# Nanobody mutations against a DUF2188 domain-containing protein

The target is a DUF2188 domain-containing protein from Actinomycetes.

Target sequence: MRGDIETYFEDGRWKNRVEGNDQASSTHLNKEEASADGREMAIVHAVDHITRNRDGTISEHDVYPRGRDPHTGGGVTRAHRR

Starting nanobody, numbered sequentially along the chain: QVQLQESGGGLVQAGGSLRLSCAVSGSISSINIMDWYRQAPGKQRELVASLNRYGSTDYADSVKGRFTITRDNAKNTVYLQMNSLKPEDTAVYYCHAISEGPDWWLPQKEYWGQGTQVTVSS

Co-folded model of the target and the binder:
């Protein structure tokens, strides 16, 4: 659970945050961009990605690394190291 | 740190045009979104236009087709071109920026300018 990425709607904007944090890590123009960014970060850090509906209910829950997620699609390798 | 300074506001007749500028200084490469907000007396601040780092834009329904947000990277300046102005566009207009770092553990940061008054007379 620590470090899982949540894509959510708040104050009229789609955002990503680390679960447990109060503040967003990123803000986006639409759900598609927010979810794509959140997915990339979850893949890089091998954590879950949770996408929520506007009402806060979960619409999608993806598990990474892909070996734990039966809905596996093409992944994006993203360098996060210095 | 990011600093935002608006300019270009003033008094204009209905049907006229103005171009607002937002000069951006500081850690500009970290900015993900630039916005224009406006606030009329007695009303809540409302989002008017947005531009992300990929060049995608979004607009409030009340300004679509009349307002255009653009960016000049060489001048580090974001513009709001306002055409066909109406009295209901009268407000203080604020430039707003959201920056994010490469590290998803760190929260995003938001920056506001001090605002520029736009007054549209009928």

Every structure and effect described here comes from a computational prediction, not a measurement.

## Step 1: p.Ile33Val

Q: What does shortening this CDR1 side chain do?

A: p.Ile33Val is predicted to be neutral. Isoleucine rests against the target's Thr27 and His28, while valine only grazes Arg13, Thr27 and Leu29. The looser fit seems to cost little, and the parent sequence stays.

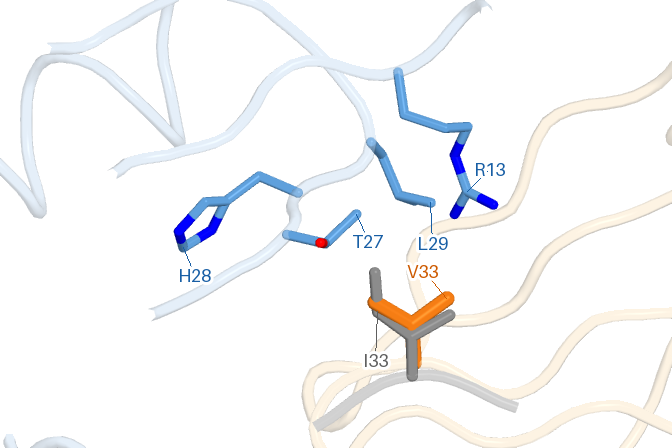
p.Ile33Val near target Arg13, Thr27, His28 and Leu29, with the old side chain gray, the new one orange and target residues blue. These views use one predicted model apiece and draw its polar contacts as dashes; the text counts only contacts that most of the models share.

## Step 2: p.Ser50Thr

Q: How does an extra methyl group fare in CDR2?

A: p.Ser50Thr ranks about the same and is not kept. Threonine turns faint contacts into a hydrogen bond with target Arg13 and packing on target Leu29. However, the binder's Ile33 loses target Thr27, which may cancel the gain.

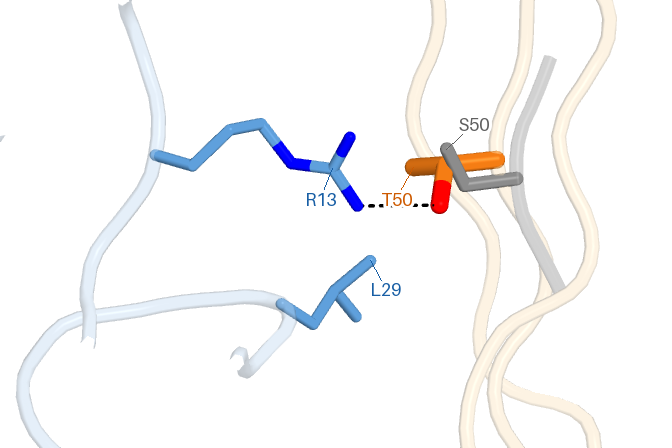
p.Ser50Thr beside target Arg13 and Leu29.

## Step 3: p.Pro102Leu

Q: Does replacing this CDR3 proline matter?

A: No real change is predicted for p.Pro102Leu. Neither residue makes lasting contact with the target, so proline remains.

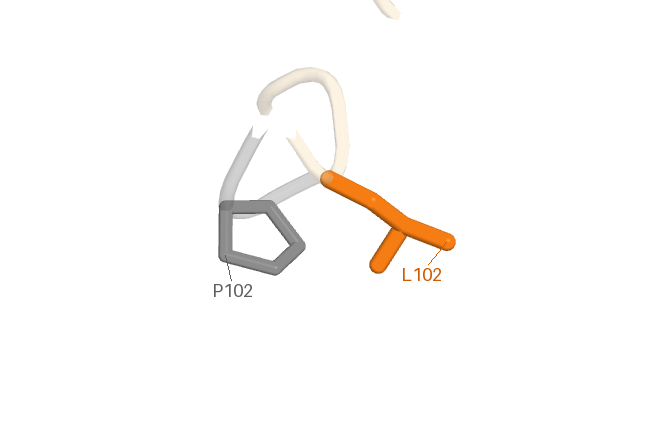
p.Pro102Leu, with no target residue close enough to draw.

## Step 4: p.Trp105Tyr

Q: What about a smaller aromatic at CDR3 position 105?

A: p.Trp105Tyr is predicted to be neutral and is set aside. Both rings lie against target Val18, and tyrosine also reaches target Arg2. Either aromatic apparently serves.

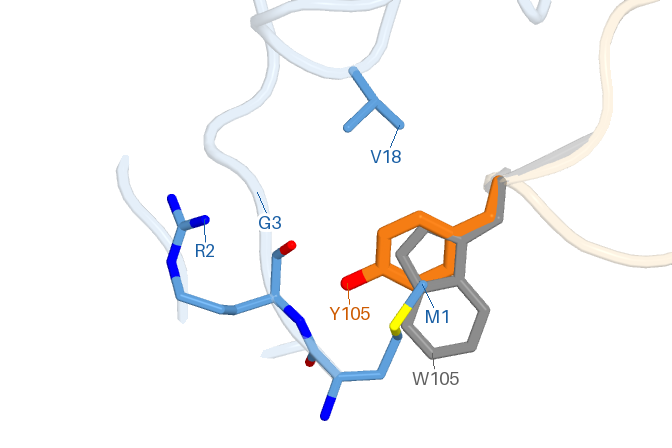
p.Trp105Tyr with target Met1, Arg2, Gly3 and Val18.

## Step 5: p.Asn32Tyr

Q: How does CDR1 take an aromatic ring here?

A: The ranking hardly moves with p.Asn32Tyr, so asparagine stays. Both residues hydrogen-bond to the backbone of target Thr27. The binder's Trp104 gains a hydrogen bond to target Asp37, and its Glu100 no longer sits near that like charge, but neither change brings a clear benefit.

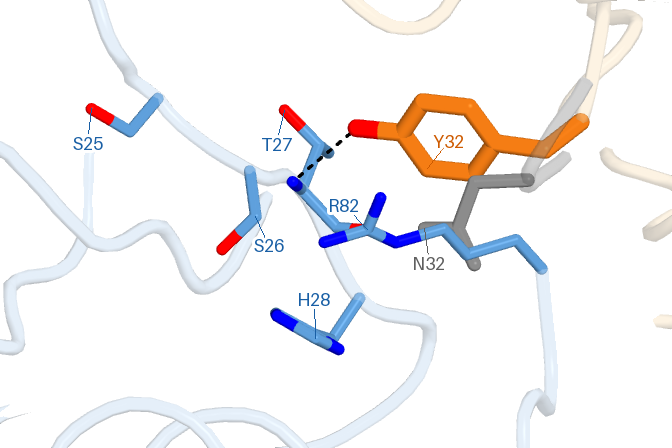
p.Asn32Tyr near target Ser25 to His28 and Arg82.

## Step 6: p.Ile98Val

Q: What happens when this CDR3 isoleucine loses a carbon?

A: p.Ile98Val is predicted to bind worse and is dropped. Isoleucine packs against target Thr27, which valine hardly reaches. The extra carbon probably provides useful nonpolar contact.

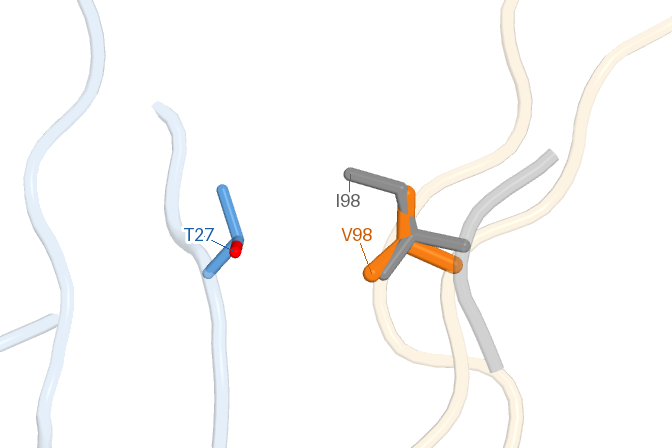
p.Ile98Val beside target Thr27.

## Step 7: p.Trp104Tyr

Q: How does tyrosine compare with tryptophan at CDR3 position 104?

A: p.Trp104Tyr is predicted to be beneficial and joins the parent sequence. Tyrosine keeps the packing on target Ile5, Val18, Met41 and His45, and the backbone hydrogen bond to Ser25. It trades a hydrogen bond to His45 for one to the backbone of target Gly3, and adds contact with Arg2. The binder's Leu106 also gains a backbone hydrogen bond to target Ser25.

The likely advantage is a ring that fits this largely hydrophobic patch while offering its hydroxyl to the backbone nearby.

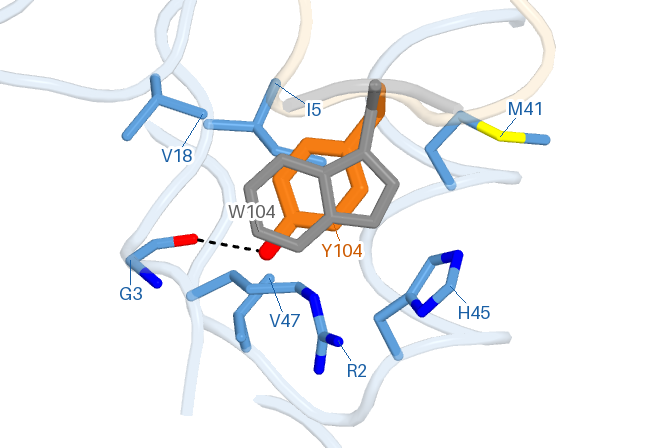
p.Trp104Tyr among target Arg2, Gly3, Ile5, Val18, Met41, His45 and Val47.

## Step 8: p.Pro107Tyr and p.Gln108Asn

Q: What do these neighboring CDR3 mutations do together?

A: With p.Pro107Tyr and p.Gln108Asn, the design ranks far lower, and both are discarded. Tyr107 adds target Asn21 to proline's contact with Gln23, and Asn108 retains glutamine's contacts along target Ala24 to Thr27.

Elsewhere, binder Ile33 gains target Leu29, but binder Trp105 loses target Arg2 and binder Leu106 loses its bond to target Ser25. The loop may sit less well, though the contacts do not fully explain so large a drop, and neither mutation can be singled out.

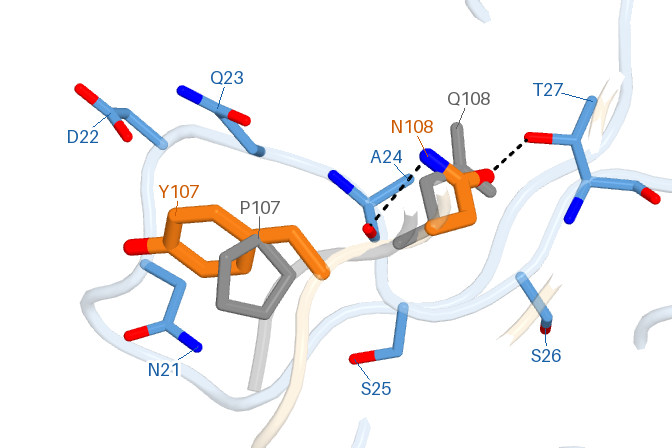
p.Pro107Tyr and p.Gln108Asn along target Asn21 to Thr27.

## Step 9: p.Ile33Leu

Q: Does the branching of this CDR1 side chain matter?

A: p.Ile33Leu is expected to help, and it is carried forward. Leucine keeps target Thr27 and packs against Leu29 instead of His28, while the binder's framework Tyr37 gains a hydrogen bond to target Arg13. The two side chains are the same size, so shape is the probable reason, with leucine meeting a more hydrophobic partner.

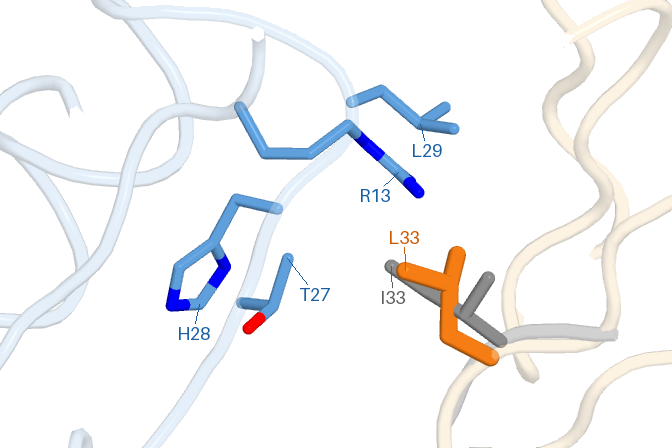
p.Ile33Leu with target Arg13, Thr27, His28 and Leu29.

## Step 10: p.Asp58Asn

Q: What follows from removing this CDR2 charge?

A: p.Asp58Asn is predicted to be neutral, leaving the parent sequence unchanged. Aspartate only brushes target Leu29, whereas asparagine packs against it and hydrogen-bonds to its backbone. These added contacts bring no evident gain.

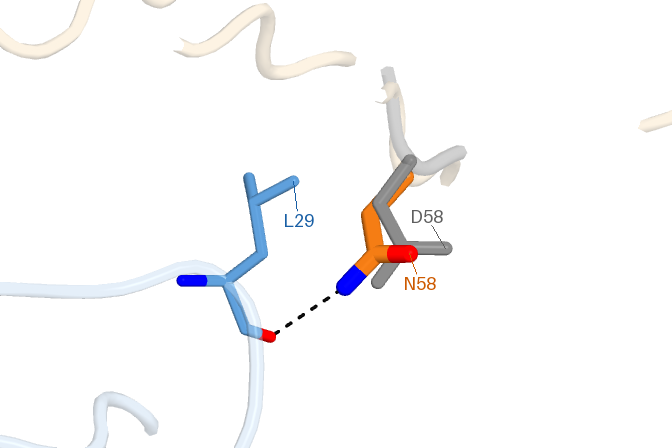
p.Asp58Asn beside target Leu29.

## Step 11: p.Tyr54Gly and p.Leu106Thr

Q: How do smaller residues fare in CDR2 and CDR3?

A: The design with p.Tyr54Gly and p.Leu106Thr is expected to be a stronger binder and becomes the parent sequence. Position 54 has no stable target contact before or after, and Thr106 only skims target Ser25, where leucine makes a backbone hydrogen bond. The contacts do not explain the gain, and it cannot be assigned to either mutation alone.

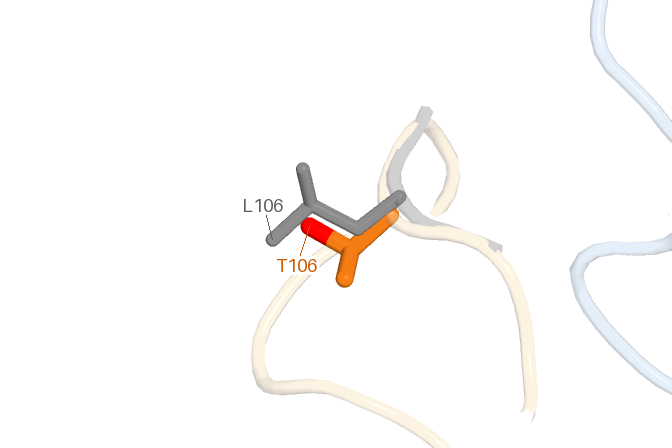
p.Leu106Thr, with no target residue close enough to draw.

## Step 12: p.Leu33Arg and p.Asp35Asn

Q: What does making CDR1 more positive do?

A: Together, p.Leu33Arg and p.Asp35Asn are predicted to be strongly deleterious and are rejected. No reliable binding arrangement emerges. In the parent sequence, Leu33 packs on target Thr27 and Leu29, and Asp35 forms a salt bridge with target Arg13. Adding a positive charge near that arginine while removing its acidic partner plausibly disrupts the site, though the two effects cannot be separated here.

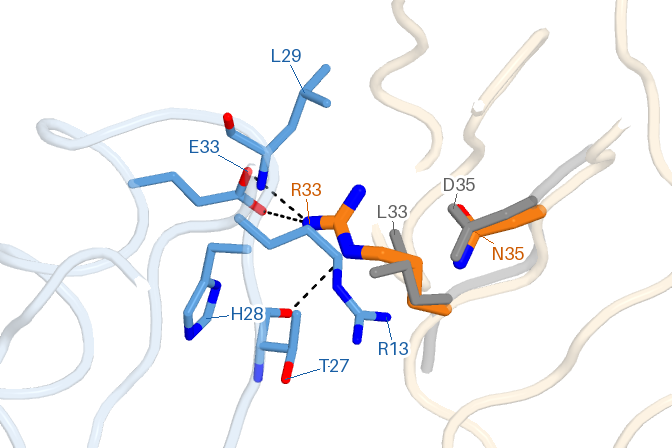
p.Leu33Arg and p.Asp35Asn with target Arg13, Thr27, His28, Leu29 and Glu33.

## Step 13: p.Tyr104Trp

Q: How does tryptophan fare at 104 in the current parent sequence?

A: p.Tyr104Trp is predicted to bind worse, so tyrosine stays. Tryptophan holds target Ile5, Val18, Met41 and Ser25 and adds Asn16, but loses Arg2, His45 and the Gly3 hydrogen bond. The binder's Trp105 also lets go of target Met1 and Arg2. As in step 7, tyrosine seems better at engaging the target's N-terminus.

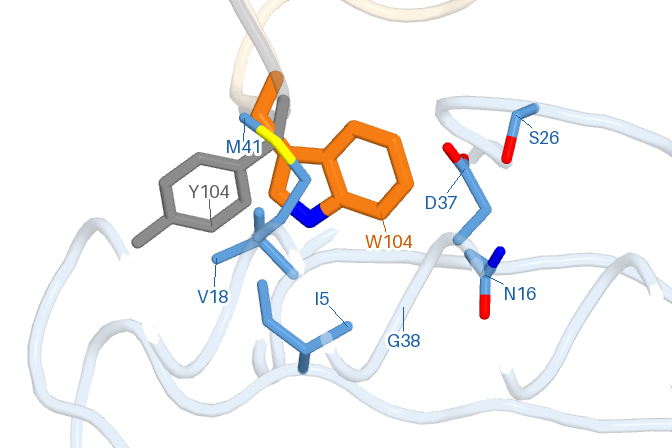
p.Tyr104Trp among target Ile5, Asn16, Val18, Ser26, Asp37, Gly38 and Met41.

## Step 14: p.Asp58Ser and p.Pro107Leu

Q: What comes of pairing these CDR2 and CDR3 mutations?

A: The combination of p.Asp58Ser and p.Pro107Leu ranks lower and is not kept. Like the residues they replace, Ser58 grazes target Leu29 and Leu107 lies against target Gln23, but binder Trp105 loses target Met1. Proline's rigidity may help shape CDR3, which would also fit step 8, although position 107 is not changed alone in either step.

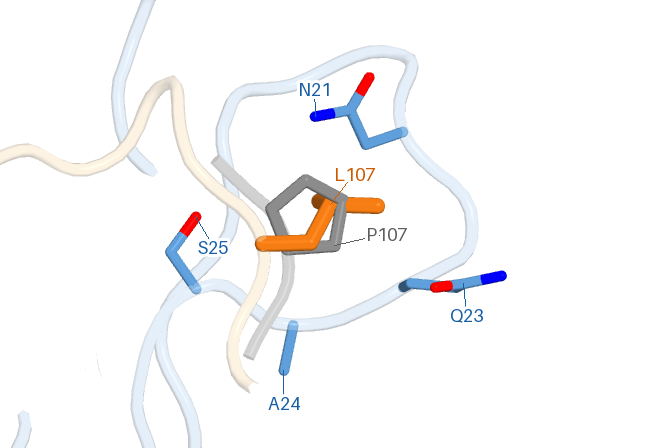
p.Pro107Leu near target Asn21, Gln23, Ala24 and Ser25.

## Step 15: p.Ser50Asp

Q: What does a second acid near the target's Arg13 do?

A: p.Ser50Asp is expected to hurt badly, and serine stays. Aspartate replaces serine's hydrogen bond to target Arg13 with a salt bridge and packs on target Leu29. Yet CDR3 rearranges: Tyr104 loses target Gly3 and His45 while gaining packing on Ser25, and Trp105 moves from target Met1 to Val18 and His45.

Since threonine is tolerated in step 2, charge may be the problem. A carboxylate is costly to bury, and binder Asp35 already pairs with this arginine.

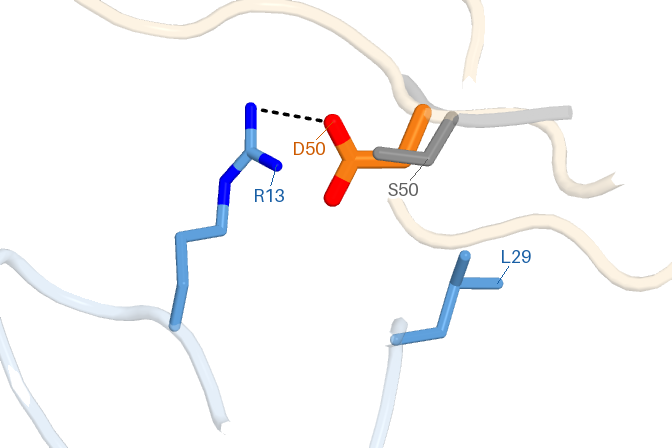
p.Ser50Asp beside target Arg13 and Leu29.

## Step 16: p.Asn52Gly and p.Ser56Gly

Q: How does CDR2 respond to two glycines?

A: p.Asn52Gly with p.Ser56Gly gives a weaker predicted binder and is dropped. Asn52 packs on target Leu29 and hydrogen-bonds to target Glu33, while glycine hardly meets either. Position 56 is marginal both before and after.

Contacts shift elsewhere too: binder Leu33 swaps target Thr27 for Arg13, binder Tyr37 loses its hydrogen bond, and binder Glu100 approaches the like-charged target Asp37. Lost asparagine contacts and a floppier loop could both contribute.

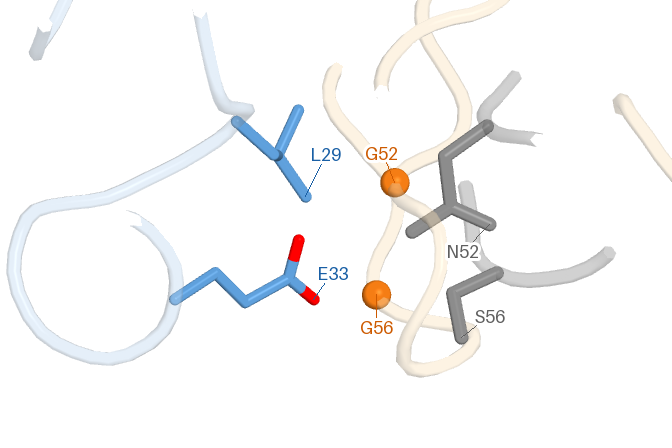
p.Asn52Gly and p.Ser56Gly near target Leu29 and Glu33.

## Step 17: p.Leu33Lys

Q: What does lysine alone do at CDR1 position 33?

A: p.Leu33Lys ranks far lower and is rejected. Leucine's packing on target Thr27 and Leu29 gives way to a complex that cannot be modelled with confidence. Binder Asp35 is unchanged this time, so a positive residue at 33 is enough to do the damage, probably because it sits by a nonpolar surface and target Arg13.

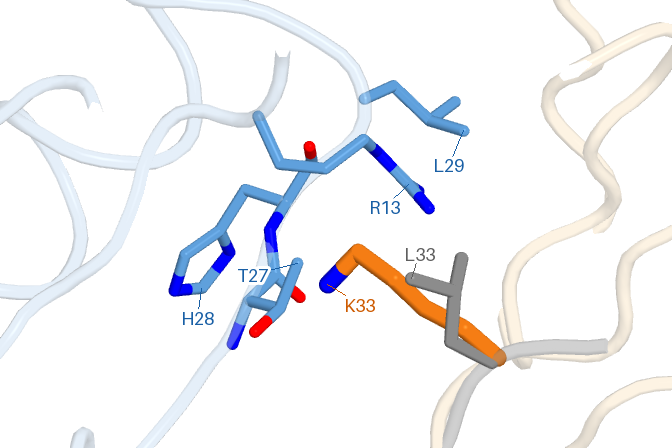
p.Leu33Lys laid onto the parent's pose, with target Arg13, Thr27, His28 and Leu29.

## Step 18: p.Leu33Phe

Q: And an aromatic ring at the same position?

A: p.Leu33Phe is predicted to bind much worse, so leucine remains. Phenylalanine adds target Arg13 and His28 to leucine's contacts, but the nanobody shifts position. Its Tyr37 and Arg45 now engage target Asp11, Tyr37 gives up target Arg13, and its Asn52 loses target Leu29 and Glu33. The ring appears too bulky for the original fit.

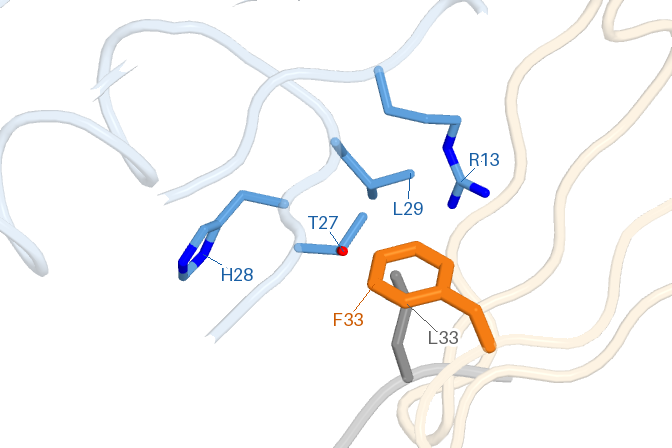
p.Leu33Phe with target Arg13, Thr27, His28 and Leu29.

## Step 19: p.Gln108Arg

Q: How does arginine compare with glutamine at CDR3 position 108?

A: p.Gln108Arg is predicted to be highly deleterious and is discarded, with no dependable pose found. Glutamine pairs backbone to backbone with target Ala24, packs along Ala24 to Ser26, and hydrogen-bonds to both the backbone and side chain of Thr27. Its neutral amide can donate and accept hydrogen bonds, a role the longer, charged arginine probably cannot fill.

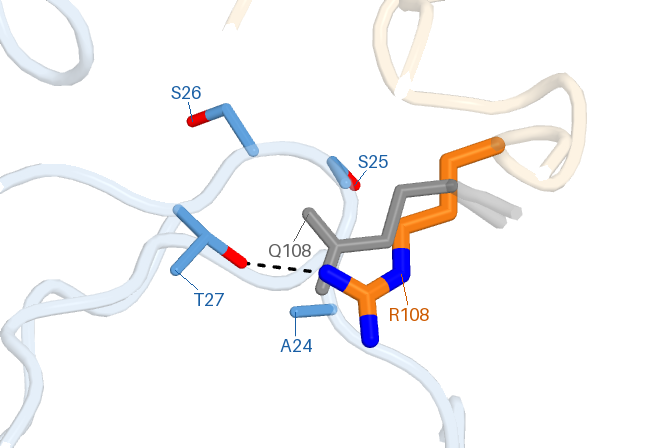
p.Gln108Arg along target Ala24, Ser25, Ser26 and Thr27.

## The final design

The best design is the parent sequence from step 11, carrying p.Ile33Leu, p.Tyr54Gly, p.Trp104Tyr and p.Leu106Thr. It ranks far higher than the start, and its interface is predicted with confidence.

Final sequence: QVQLQESGGGLVQAGGSLRLSCAVSGSISSINLMDWYRQAPGKQRELVASLNRGGSTDYADSVKGRFTITRDNAKNTVYLQMNSLKPEDTAVYYCHAISEGPDYWTPQKEYWGQGTQVTVSS

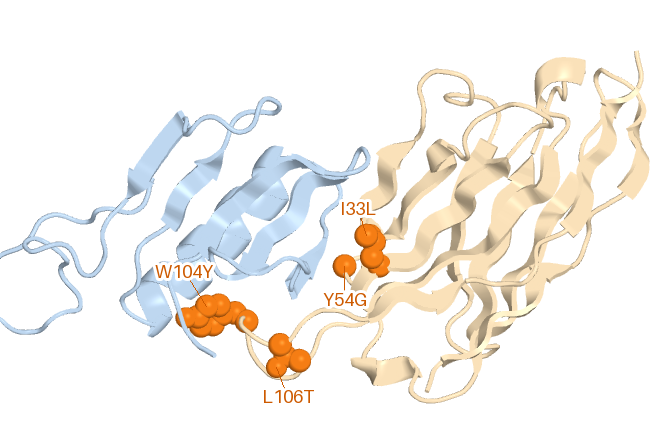
The final complex, with the target pale blue, the binder pale orange and side chains that differ from the start as orange spheres.

## What this target wants from a binder

In CDR3, the predictions favor tyrosine over tryptophan at 104, covering target Ile5, Val18, Met41 and His45 and bonding to the Gly3 backbone. They also favor keeping Gln108 along target Ala24 to Thr27 and the full length of Ile98 against Thr27. Either tryptophan or tyrosine appears acceptable at 105.

At binder position 33, a medium aliphatic side chain is preferred, with leucine the best of those tried against target Thr27 and Leu29. Target Arg13 is met by one acid, binder Asp35, supported by the neutral Tyr37, Leu47 and Ser50. Binder Asn52 and Pro107 look worth keeping, and Gly54 with Thr106 is favored, though all of this evidence comes from paired mutations.

The predictions argue against positive charge at 33 or 108, phenylalanine at 33 and aspartate at 50. An added contact or salt bridge is no guarantee of better predicted binding, especially when it unsettles the rest of the interface.